# An antibody Fv against a plant initiation factor 3 domain

The starting design was an antibody Fv set across a helix and a strand of its target, a translation initiation factor 3 C-terminal domain-containing protein from Pentapetalae.

Target: MDLKELKMGYNIDVHDYSVRLKAAQKFLKDGDKVKVIVNLKGRENEFRAKAVELLKQFQIDVGELATLEGKNFKDRNMFIVLVPNKILLQKAQDQPKEND

Starting design: VH: EVQLVESGGGLMRPGGSLKLSCAASGFTLGKYWMSWVRQTPEKRLEWVAYISLGDDDTYYADTEKGRFTISRDNAKNTLYLQLSSLKIEDTAMYYCVRLTTVVKPTYYWGQGTSVTVSS VL: DIKMTQSPSSMYASLGERVTFTCKASQDIVNWLSWFQQRPGKSPKTLIYRASNLADGVPSRFSGSGSGQDYSLTISSLEYEDMGVYFCLQDVLDPETFGGGTKLELK

Numbering runs sequentially along each chain. HC and LC mark the binder's heavy and light chains, and unmarked residues belong to the target. All structures and changes in binding were computed from modelled interfaces, not measured.

HC Trp33, HC Leu53 and HC Tyr59 lined the strand from Leu68 to Lys71. CDR-H3, CDR-L1 and CDR-L3 covered the helix from Arg48 to Ile60, and LC Asp94 formed a salt bridge with Lys71.

## The helix face and CDR-H1

HC G30S with LC V30Y was inferior to the start by the score. HC Gly30 had made no stable contact, while LC Val30 had rested on Ala49 and Glu53. The variant could not be placed reliably, leaving the loss unexplained.

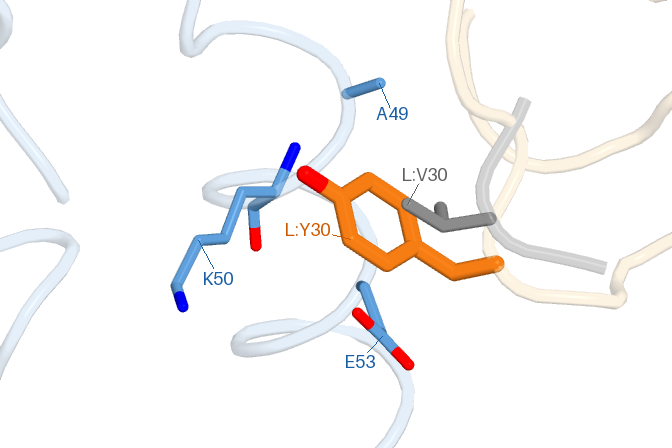
LC V30Y overlaid on the starting pose, with the old side chain gray, the new one orange, and target Ala49, Lys50 and Glu53 blue. Here and below, any dashes link polar atoms that lie close in one sampled model; the description keeps to bonds found in a majority of the models.

With HC W33L and LC D91W, predicted affinity decreased. HC Trp33 had covered the strand and hydrogen-bonded to the Leu68 backbone, and the backbone of LC Asp91 had bonded to Lys56. No dependable pose emerged; lost aromatic surface or added bulk in CDR-L3 could have been responsible.

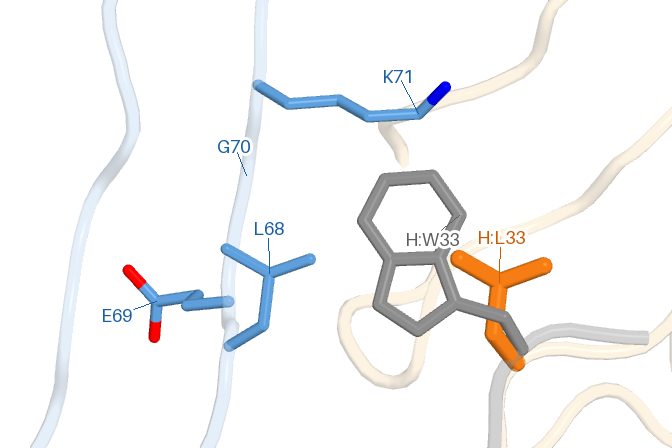
HC W33L overlaid on the starting pose, beside target Leu68 to Lys71.

HC V102L plus LC L93A made predicted binding far weaker. HC Val102 had touched Lys56, Gln59 and Ile60, and LC Leu93 had met Arg48. Disturbing both ends of the helix contact may have been too much, though the new arrangement was uncertain.

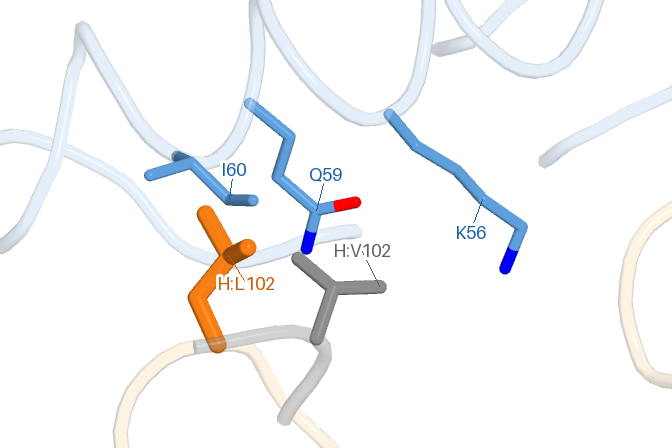
HC V102L overlaid on the starting pose, near target Lys56, Gln59 and Ile60.

## The strand around Glu69

HC L29I and HC D57N increased predicted affinity, and this variant became the working design. HC position 29 made no steady contact either way. In CDR-H2, HC Asn57 gained a hydrogen bond to the Glu69 backbone that aspartate had lacked. A neutral amide can donate such a bond and avoids repelling glutamate, which plausibly helped, although neither mutation was tested alone.

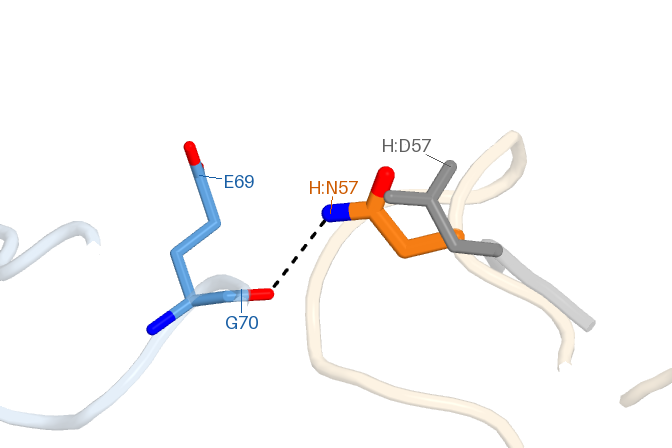
HC D57N beside target Glu69 and Gly70.

Pairing HC W33F with LC W32F left predicted binding about the same, and neither was kept. HC Phe33 still covered the strand but lacked the ring NH to bond with Leu68. LC Phe32 retained Lys56 and added Glu53. The pose shifted, trading the HC Asn57 bond and an LC Glu96–Lys71 salt bridge for an HC Thr101 backbone bond to Gln59 and an LC Asp91–Lys56 salt bridge.

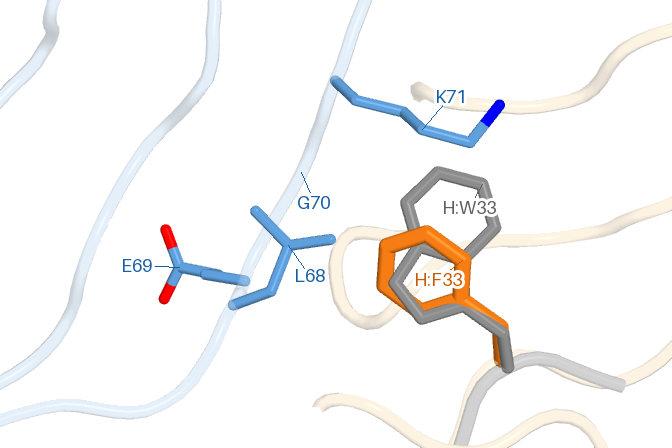
HC W33F against target Leu68 to Lys71.

HC S52N with HC L53T was level by the score and was set aside. HC Asn52 preserved serine's bond to the Glu69 backbone. HC Thr53 only grazed Leu68 and Glu69, where leucine had packed from Thr67 to Glu69, and the HC Asn57 bond disappeared. These losses had no evident net cost.

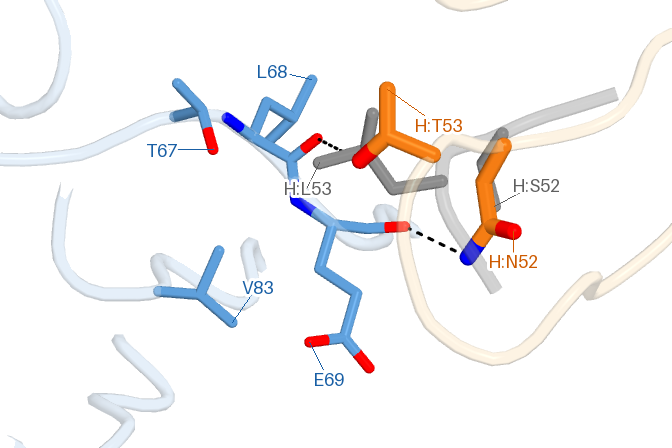
HC L53T and HC S52N near target Thr67, Leu68, Glu69 and Val83.

Predicted affinity held steady with HC L53Y and HC V102I, so the working design stood. HC Tyr53 kept Thr67 but exchanged Leu68 and Glu69 for Val83. HC Ile102 kept Gln59 and exchanged Ile60 for Lys56. Packing seemed merely redistributed.

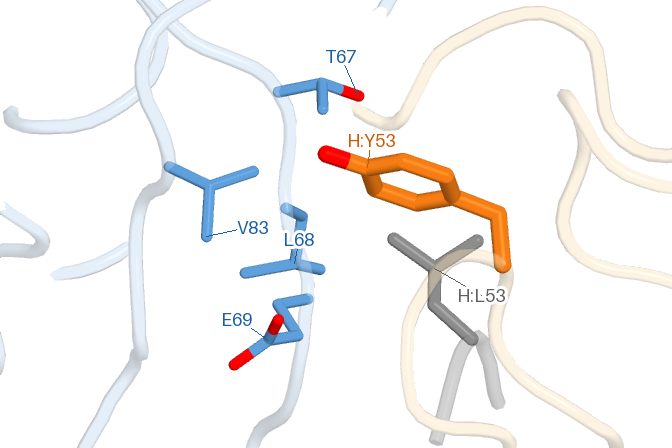
HC L53Y among target Thr67, Leu68, Glu69 and Val83.

## The light-chain loops

The variant carrying LC W32F and LC D94Y was far inferior by the score. LC Trp32 had leaned on Lys56, while LC Asp94 had paired with Lys71, bonded to the Phe73 backbone and touched Lys74. No reliable pose was found. Since LC W32F had been tolerated in another pairing, replacing the small acid with a bulky ring was the likelier cause.

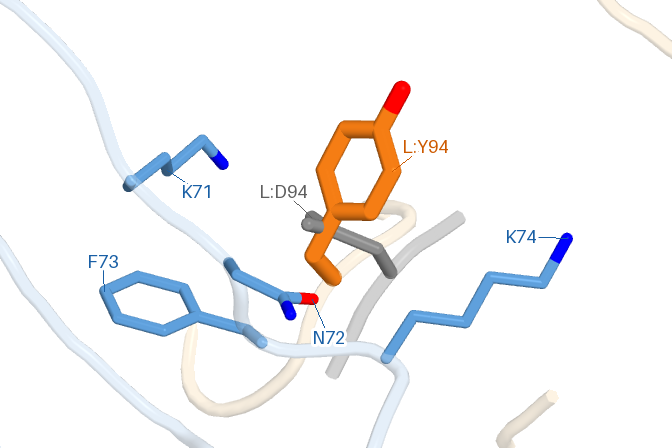
LC D94Y overlaid on the working design's pose, beside target Lys71 to Lys74.

Predicted binding was weaker with HC V102A and LC L93F. LC Phe93 extended from Arg48 onto Ala49 and Val52, but HC Ala102 lost valine's hold on Gln59 and Ile60. The HC Asn57 bond and the LC Val92–Ala49 contact also went. Wider coverage at one end of the helix apparently did not repay the losses.

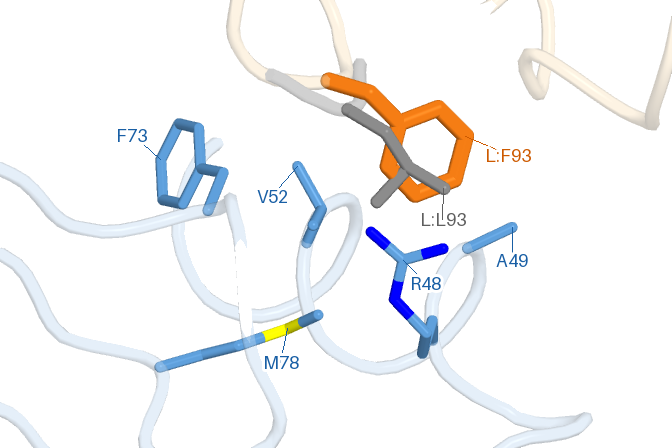
LC L93F near target Arg48, Ala49, Val52, Phe73 and Met78.

HC G30S and LC V30Y, tried on the current background, increased predicted affinity and were carried forward. HC Ser30, like glycine, made no lasting contact. LC Tyr30 kept Ala49 and Glu53 and also reached Lys50, suggesting that its ring covered more helix. The same pair had lost before HC L29I and HC D57N were present, so its effect depended on context.

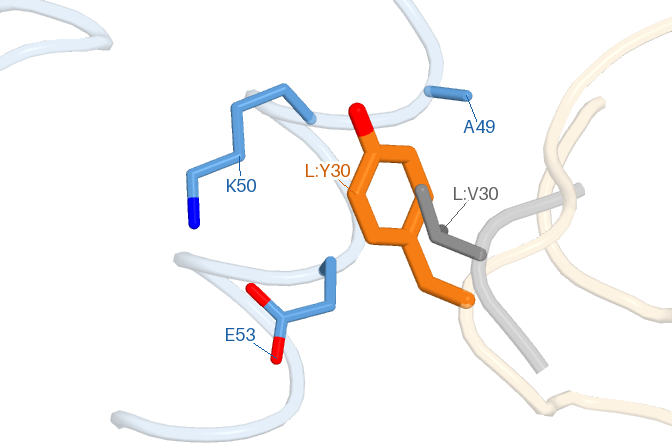
LC V30Y against target Ala49, Lys50 and Glu53.

HC Y50D with LC V92I was superior by the score and became the working design. Neither residue at HC position 50 steadily touched the target. LC Ile92 kept Ala49 and Val52 and extended to Glu53 and Lys56. Its extra carbon may have filled space beside their aliphatic stems, though an indirect heavy-chain contribution remained possible.

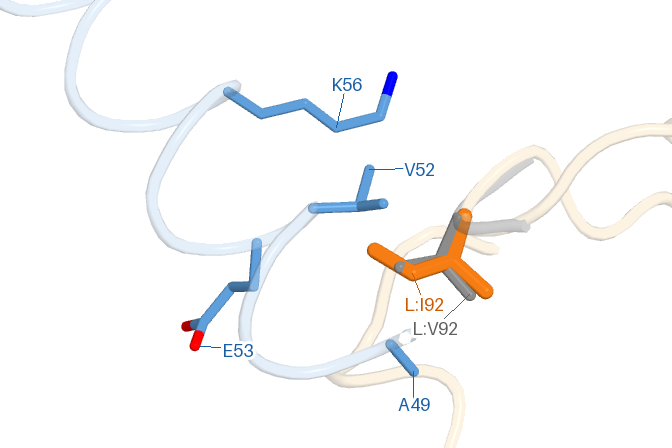
LC V92I against target Ala49, Val52, Glu53 and Lys56.

## The interface rim and the Phe73 loop

HC K31N and HC S52G left predicted affinity essentially unchanged and were not adopted. HC position 31 stayed out of steady contact, and HC Gly52 lost serine's bond to Glu69. The HC Asn57 bond also went, as did the packing and backbone bond between LC Asp94 and Phe73. A new backbone bond from HC Leu53 to Glu69 may have compensated, along with packing of HC Tyr59 on Lys71 and LC Arg50 on Ile60.

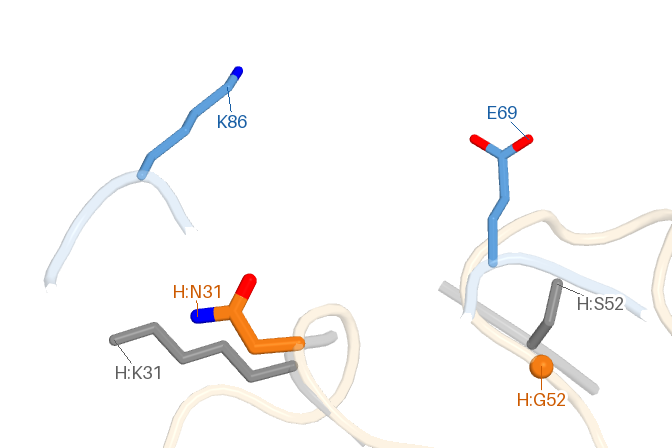
HC S52G and HC K31N with target Glu69 and Lys86.

LC D28W plus LC Y30W gave weaker predicted binding. LC position 28 still only brushed Ala49, LC Trp30 met the same helix residues as tyrosine, and HC Tyr59 gained packing on Lys71. The contacts did not explain the decline.

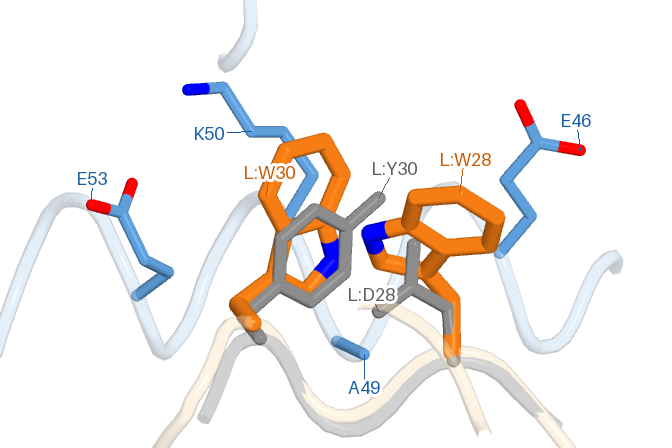
LC Y30W and LC D28W near target Glu46, Ala49, Lys50 and Glu53.

Combining HC K31N with LC D94E decreased predicted affinity. HC Asn31 newly touched Ile87, and packing was added on Lys71 and Ile60. LC Glu94 kept the Lys71 salt bridge and Lys74 contact but lost its packing and backbone bond with Phe73. The longer acid may have fitted this loop less well.

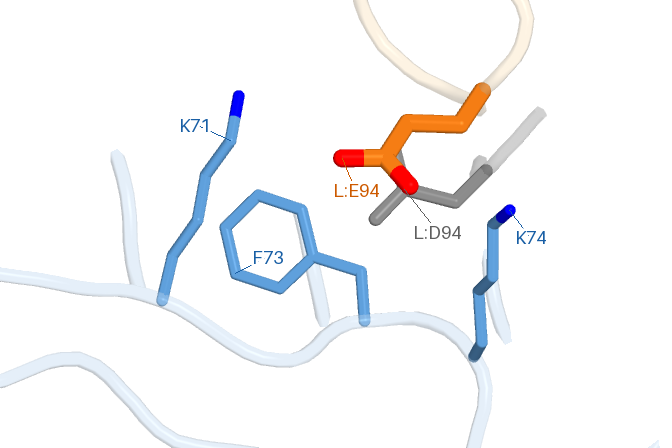
LC D94E beside target Lys71, Phe73 and Lys74.

By the score, HC N57H with LC Q27F was inferior. HC His57 lay against Glu69 without asparagine's hydrogen bond, and LC Phe27 lost glutamine's faint contact with Ala49. The missing bond may have contributed, although other variants had shed it without a net penalty.

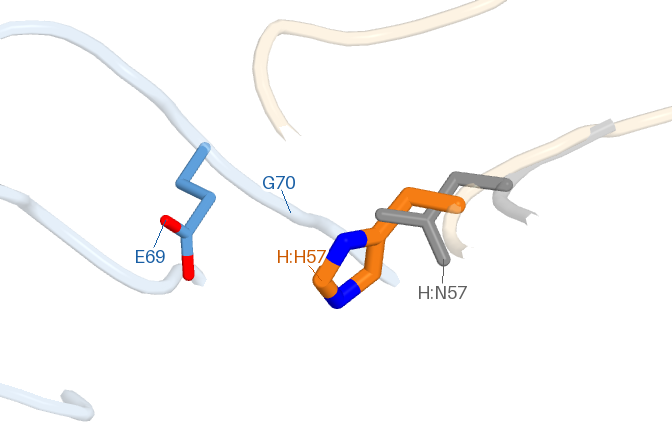
HC N57H beside target Glu69 and Gly70.

With HC S52V and HC Y59R, predicted affinity decreased sharply. HC Ser52 and HC Tyr59 had bonded to the backbones of Glu69 and Lys71, respectively. The new pose was unresolved, but valine lacks a hydroxyl and arginine would bring positive charge near Lys71, either of which could have hurt.

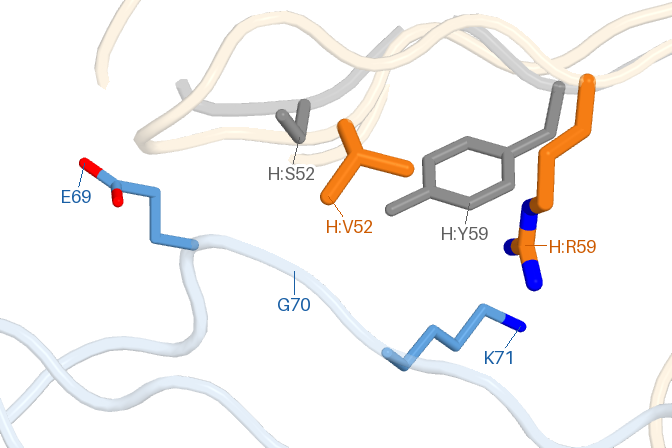
HC Y59R and HC S52V overlaid on the working design's pose, beside target Glu69 to Lys71.

LC I92V with LC D94E made predicted binding far weaker. LC Val92 withdrew from Glu53 and Lys56, LC Glu94 retained only the Lys71 salt bridge, and framework residue HC Asp62 lost its salt bridge to Lys74. Loosening helix and loop together probably accounted for the large drop.

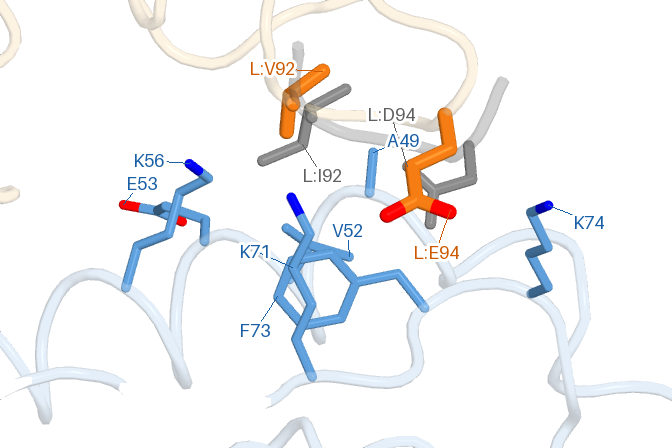
LC I92V and LC D94E with target Ala49, Val52, Glu53, Lys56, Lys71, Phe73 and Lys74.

## The whole interface

The best design carried HC L29I, G30S, Y50D and D57N with LC V30Y and V92I. It was far superior to the start by the score, and its interface was predicted with moderate confidence.

Final design: VH: EVQLVESGGGLMRPGGSLKLSCAASGFTISKYWMSWVRQTPEKRLEWVADISLGDDNTYYADTEKGRFTISRDNAKNTLYLQLSSLKIEDTAMYYCVRLTTVVKPTYYWGQGTSVTVSS VL: DIKMTQSPSSMYASLGERVTFTCKASQDIYNWLSWFQQRPGKSPKTLIYRASNLADGVPSRFSGSGSGQDYSLTISSLEYEDMGVYFCLQDILDPETFGGGTKLELK

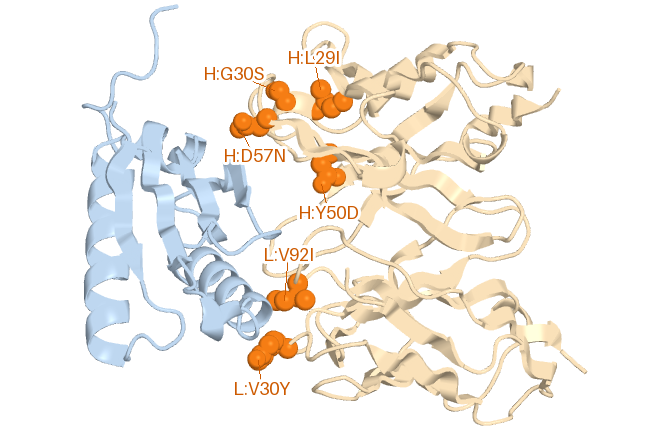
The final complex, with the target pale blue, the binder pale orange and the mutated side chains as orange spheres.

On the helix, the predictions favored nonpolar and aromatic cover from LC Tyr30, Trp32, Ile92 and Leu93, and from HC Val102 and Val103. Along the strand, they favored an aromatic ring at HC position 33 and neutral side chains able to bond to the target's backbone, as in HC Ser52, Asn57 and Tyr59. Near Lys71 and Lys74 they favored acids: the short LC Asp94, supported by HC Asp62.

The changes to avoid, tentatively because all came in pairs, were enlarging LC Asp94, shrinking the aliphatic helix contacts, adding tryptophans to the light-chain loops, putting leucine at HC position 33, and replacing the strand's hydrogen-bonding partners with valine, histidine or arginine.